Target: a bacterial DUF2249 domain-containing protein, or possibly one domain of it.

Target sequence: MSTQTEKTLDVRPIPPREKHATIFATFDALAPGESFVLVNDHDPVPLRYQFEFERSGQFTWEYLEQGPEVWRVRITRVRA

Starting minibinder sequence: LRERFRRVVMDFVADGIELKNADEFARVLATMVYAFFKENNLPLPKTPRELLRAVRRNKKGRELLEKFEREGSYDPEEVVDVLEELVQ

All structures and effects on binding described here are computed, and none has been measured.

## Mutant 1: I17E+P48F

The double edit I17E+P48F scores far below the starting design, which serves as the first parent. In that parent, binder loop residue I17 only grazes target Q50, while P48 in binder helix 3 rests against target F53. The mutant cannot be placed on the target with confidence, so there are no new contacts to compare. Either the added charge or the larger ring could be responsible, and neither edit is kept.

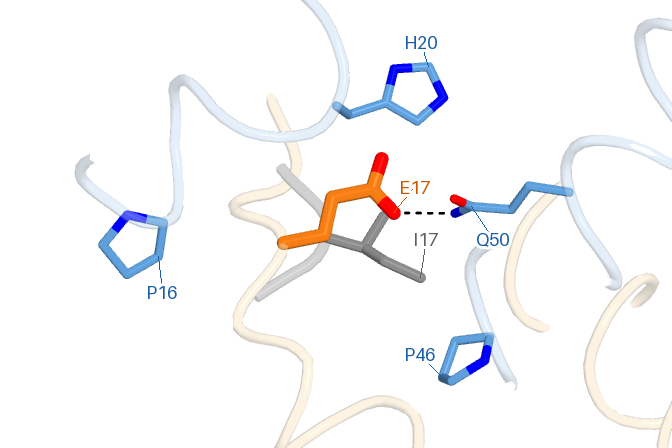
Binder edit I17E with target P16, H20, P46 and Q50, showing the old side chain in gray, the new one in orange and target residues in blue. In every panel, a dashed line is a polar contact in that particular model; the text follows the consensus of the predictions, so the two can differ.

## Mutant 2: L51R

L51R scores below the parent. At this position in binder helix 3, leucine and arginine both make only marginal contact with target F53, but in the mutant, binder T31 and Y34 no longer pack against that ring. A long, charged side chain may unsettle the largely nonpolar surface that the binder presents to it. Leucine stays.

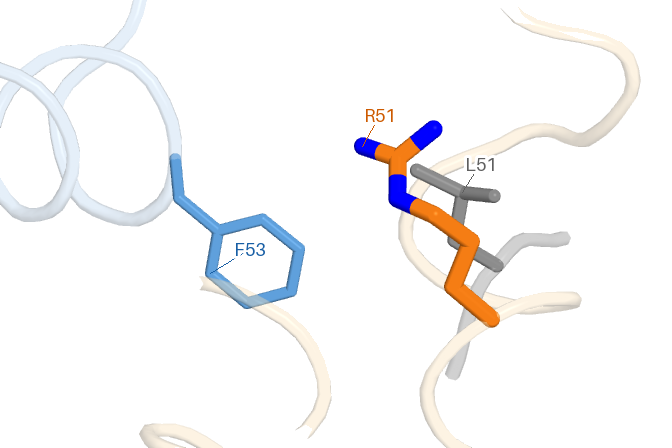
Binder edit L51R beside target F53.

## Mutant 3: P48I

With P48I, the design scores below the parent. Isoleucine still lies against target F53, as proline does, but the contacts of binder helix 2 shift. Binder R27 gives up its salt bridge with target E54 and packs against target F53, while binder T31 loses target Q50 and binder Y34 loses target F53. The compact proline ring probably allows a better seating of helix 2 than a bulkier residue does, and it is retained.

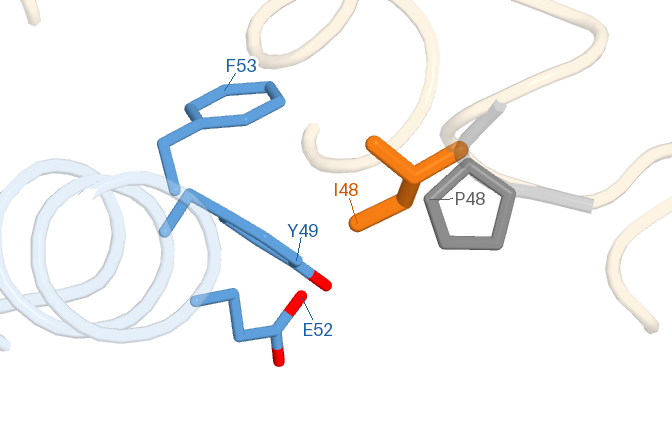
Binder edit P48I with target Y49, E52 and F53, the old binder superimposed on the new pose.

## Mutant 4: G16L

G16L scores about level with the parent. The glycine, in the binder loop after helix 1, lightly brushes target P16 and R17, whereas leucine packs against target P16. The added nonpolar contact brings no clear predicted benefit, and the edit is not carried forward.

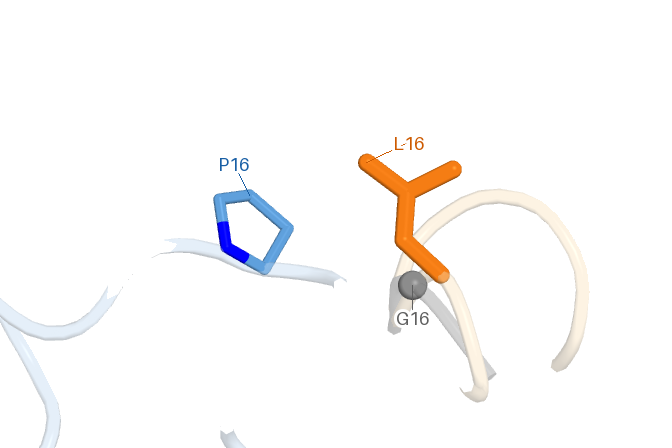
Binder edit G16L next to target P16.

## Mutant 5: A35G

The A35G mutant scores below the parent. Alanine in binder helix 2 sets its methyl group against target Y49, which glycine hardly reaches. The salt bridge between binder R27 and target E54 also disappears. The lost contacts, perhaps together with glycine's weak preference for helices, would account for the result. Alanine remains.

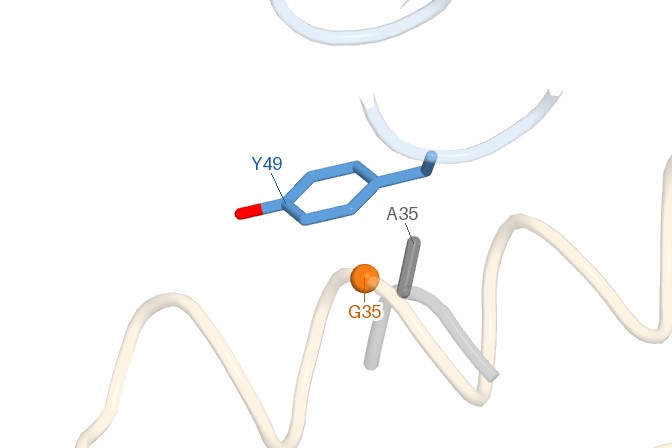
Binder edit A35G and target Y49.

## Mutant 6: D11M

D11M scores above the parent. Aspartate in binder helix 1 makes only glancing contact with target P46, but methionine packs against both V45 and P46 of the target. Binder E18 also gains contact with target P16. A flexible, nonpolar side chain appears to suit the valine and proline better than a short carboxylate, which prefers to stay in water. This mutant becomes the parent.

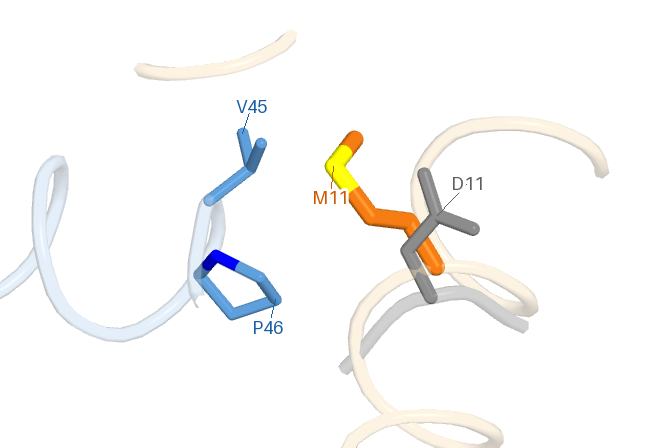
Binder edit D11M with target V45 and P46.

## Mutant 7: V28L

Adding V28L gives a design that scores above the parent. Valine and leucine at this site in binder helix 2 both scarcely reach target Q50, so direct contact does not explain the gain. Elsewhere, binder F12 now packs against target Y49. Leucine favors helices more than valine does and may adjust the binder's internal packing so that the two aromatic rings meet. V28L is carried forward with D11M.

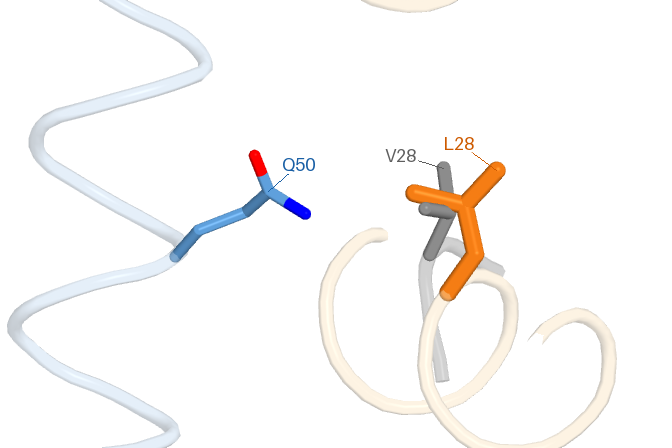
Binder edit V28L near target Q50.

## Mutant 8: R27S

R27S scores below the parent. Arginine extends from binder helix 2 to form a salt bridge with target E54, while the short, neutral serine makes only slight contact with it. Loss of the charge pair is the likely cause, and arginine is kept.

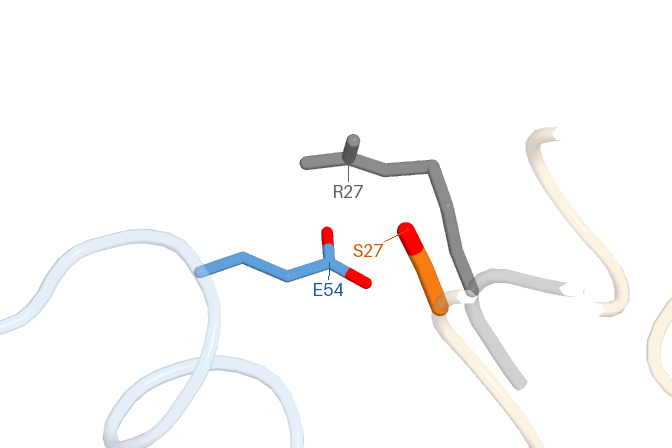
Binder edit R27S with target E54.

## Mutant 9: A35L+K38A

Together, A35L+K38A score far below the parent. Both positions in binder helix 2 pack against target Y49 before and after the edits, and the new leucine also reaches target V45. However, the hydrogen bonds from binder Y34 to target E52 and from binder E39 to target Y49 are lost, as is the packing of binder F12 against target Y49. Leucine may crowd the target tyrosine, or removing lysine's long side chain may leave it poorly supported. The two effects cannot be separated, and both edits are dropped.

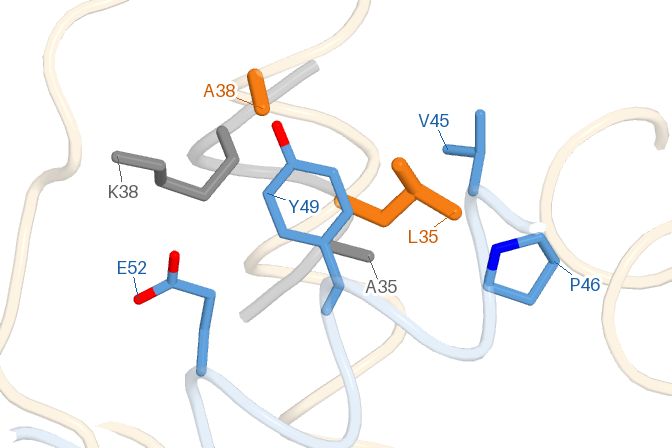
Binder edits A35L+K38A with target V45, P46, Y49 and E52.

## Mutant 10: D15E

D15E scores above the parent. In the current parent, this aspartate in binder helix 1 hydrogen-bonds to target H20 and lies against target P46. Glutamate keeps the proline contact but bonds to target H42, the partner that aspartate has in the starting design. Since the charge is unchanged, the extra methylene probably helps by letting the carboxylate meet a histidine with better geometry. D15E joins the parent.

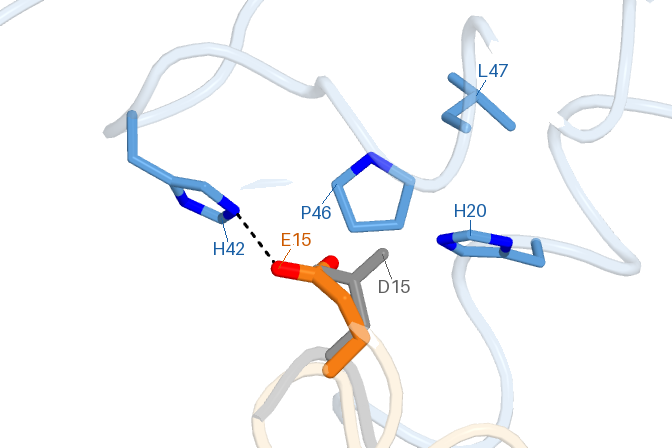
Binder edit D15E among target H20, H42, P46 and L47.

## Mutant 11: A30G

The A30G mutant scores roughly even with the parent. Alanine in binder helix 2 sits against target F53, and glycine keeps only a trace of that contact. Meanwhile, binder R27 gains packing against target E54, which may offset the loss. The parent is unchanged.

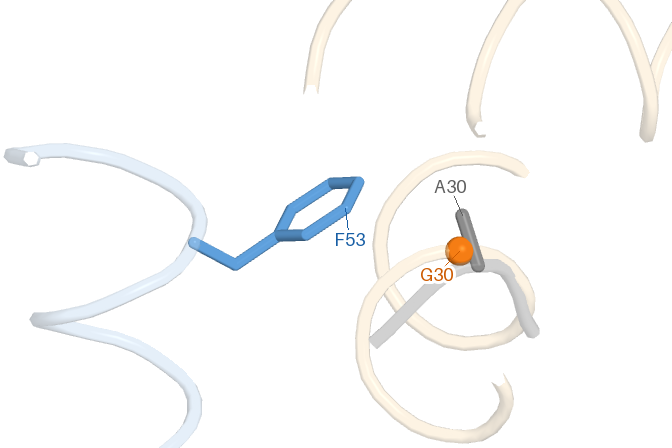
Binder edit A30G beside target F53.

## Mutant 12: M11F

M11F scores below the parent. Methionine in binder helix 1 spans target V45 and P46, whereas phenylalanine packs against the valine alone. Taken with D11M, this suggests that the site needs shape as well as nonpolar character, with a flexible chain following the surface better than a rigid ring. Methionine is retained.

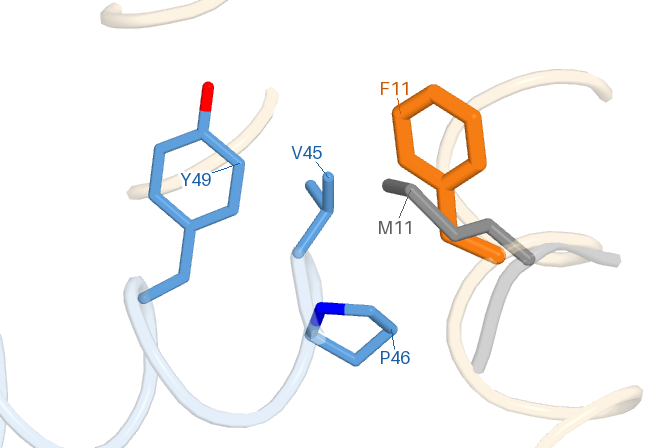
Binder edit M11F with target V45, P46 and Y49.

## Mutant 13: F12Q

With F12Q, the design scores far below the parent. Phenylalanine in binder helix 1 contacts both P46 and Y49 of the target, and glutamine keeps only the proline. A polar amide is probably a poor substitute for an aromatic face beside these rings, and it may also weaken the binder's own packing. The edit is rejected.

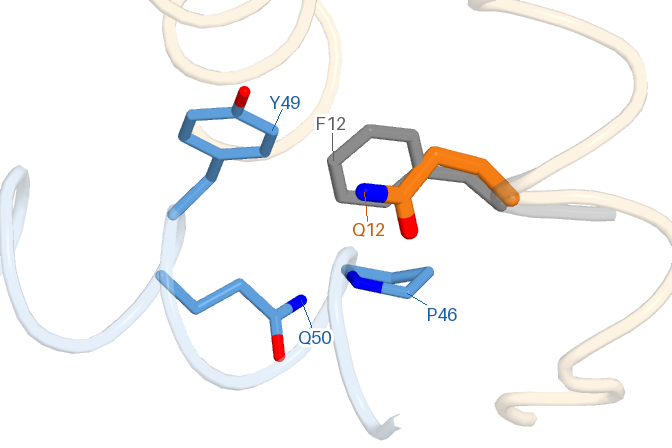
Binder edit F12Q with target P46, Y49 and Q50.

## Mutant 14: E18G+A30G

The pair E18G+A30G scores above the parent. Binder loop residue E18 packs against target R17, whereas the glycine replacing it forms a main-chain hydrogen bond with the backbone of that arginine. Binder G16 gains the same kind of bond to target R17. As in mutant 11, binder position 30 loses most of its contact with target F53, and binder R27 gains packing against target E54.

Because A30G alone makes little difference to the same parent, the gain probably comes from E18G, although the edits could cooperate. Glycine allows backbone angles that other residues disfavor, which may let the loop align with the target's main chain. Both edits are carried forward.

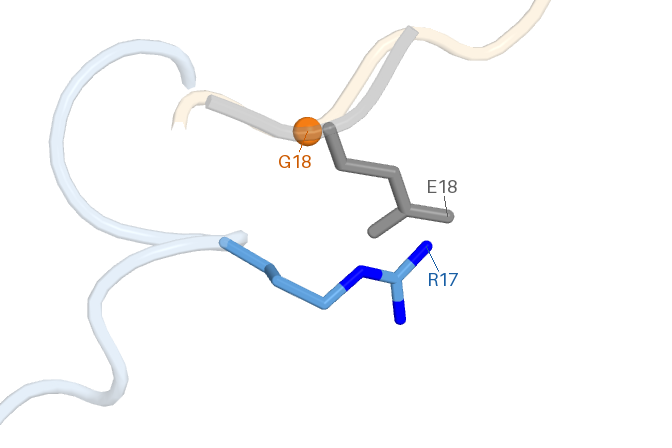
Binder edit E18G with target R17.

## Mutant 15: G30F

G30F scores far below the parent. Phenylalanine in binder helix 2 packs against target F53, which glycine only skims, but binder T31 loses its own contact with that ring. Packing also disappears between binder M11 and target Y49, and between binder R27 and target E54. Given that alanine and glycine perform alike here, the position seems to have room only for a small residue, with a large ring pushing neighboring contacts apart. Glycine stays.

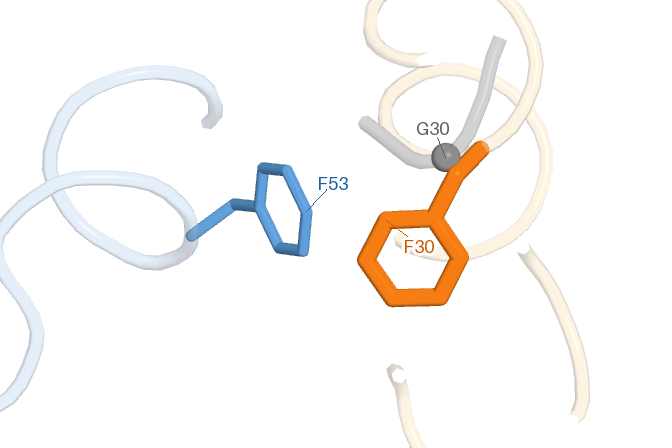
Binder edit G30F next to target F53.

## Mutant 16: T31F

The T31F mutant scores far below the parent. Threonine in binder helix 2 nestles among target Y49, Q50 and F53. Phenylalanine keeps the latter two and reaches target E54, but leaves the tyrosine. Binder F12 also loses target Y49, and binder R27 no longer packs against target E54. The ring is probably too large for this central site, and threonine is kept.

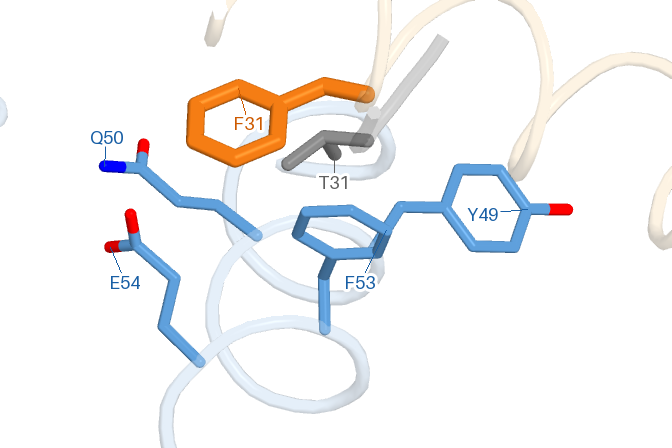
Binder edit T31F with target Y49, Q50, F53 and E54.

## Final design

The best design is mutant 14, which carries D11M+D15E+E18G+V28L+A30G. It scores far above the starting design, and its interface is predicted with confidence.

Final sequence: LRERFRRVVMMFVAEGIGLKNADEFARLLGTMVYAFFKENNLPLPKTPRELLRAVRRNKKGRELLEKFEREGSYDPEEVVDVLEELVQ

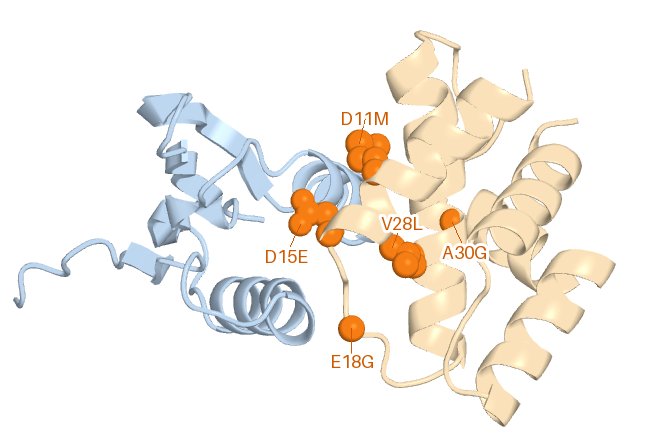
The whole final complex, with the target in pale blue, the binder in pale orange and side chains that differ from the start as orange spheres.

## What the target wants from a binder

Against target V45, P46 and Y49, the predictions favor nonpolar side chains on binder helix 1: a flexible methionine at position 11 and an aromatic phenylalanine at 12. At binder position 15, they favor a glutamate that hydrogen-bonds to target H42. In the following binder loop, glycines at 16 and 18 pair with the backbone of target R17, while binder I17 rests against target H20.

Along the target helix running through Y49 to E54, the predictions favor small binder residues at the center: glycine or alanine at 30, threonine at 31 and alanine at 35. Around them, they favor arginine at 27 facing target E54, leucine at 28 in what seems an indirect role, and binder P48 and L51 beside target F53. Binder Y34, K38 and E39 surround target Y49, with Y34 hydrogen-bonding to target E52 and E39 to the target tyrosine, although none of these binder residues is tested alone.

The predictions disfavor large rings at binder positions 30 and 31, polar or charged replacements for the nonpolar residues at 11, 12 and 51, and shortening the side chains at 27 or 35. Above all, they disfavor added bulk that gains a local contact at the expense of the surrounding packing against target Y49 and F53.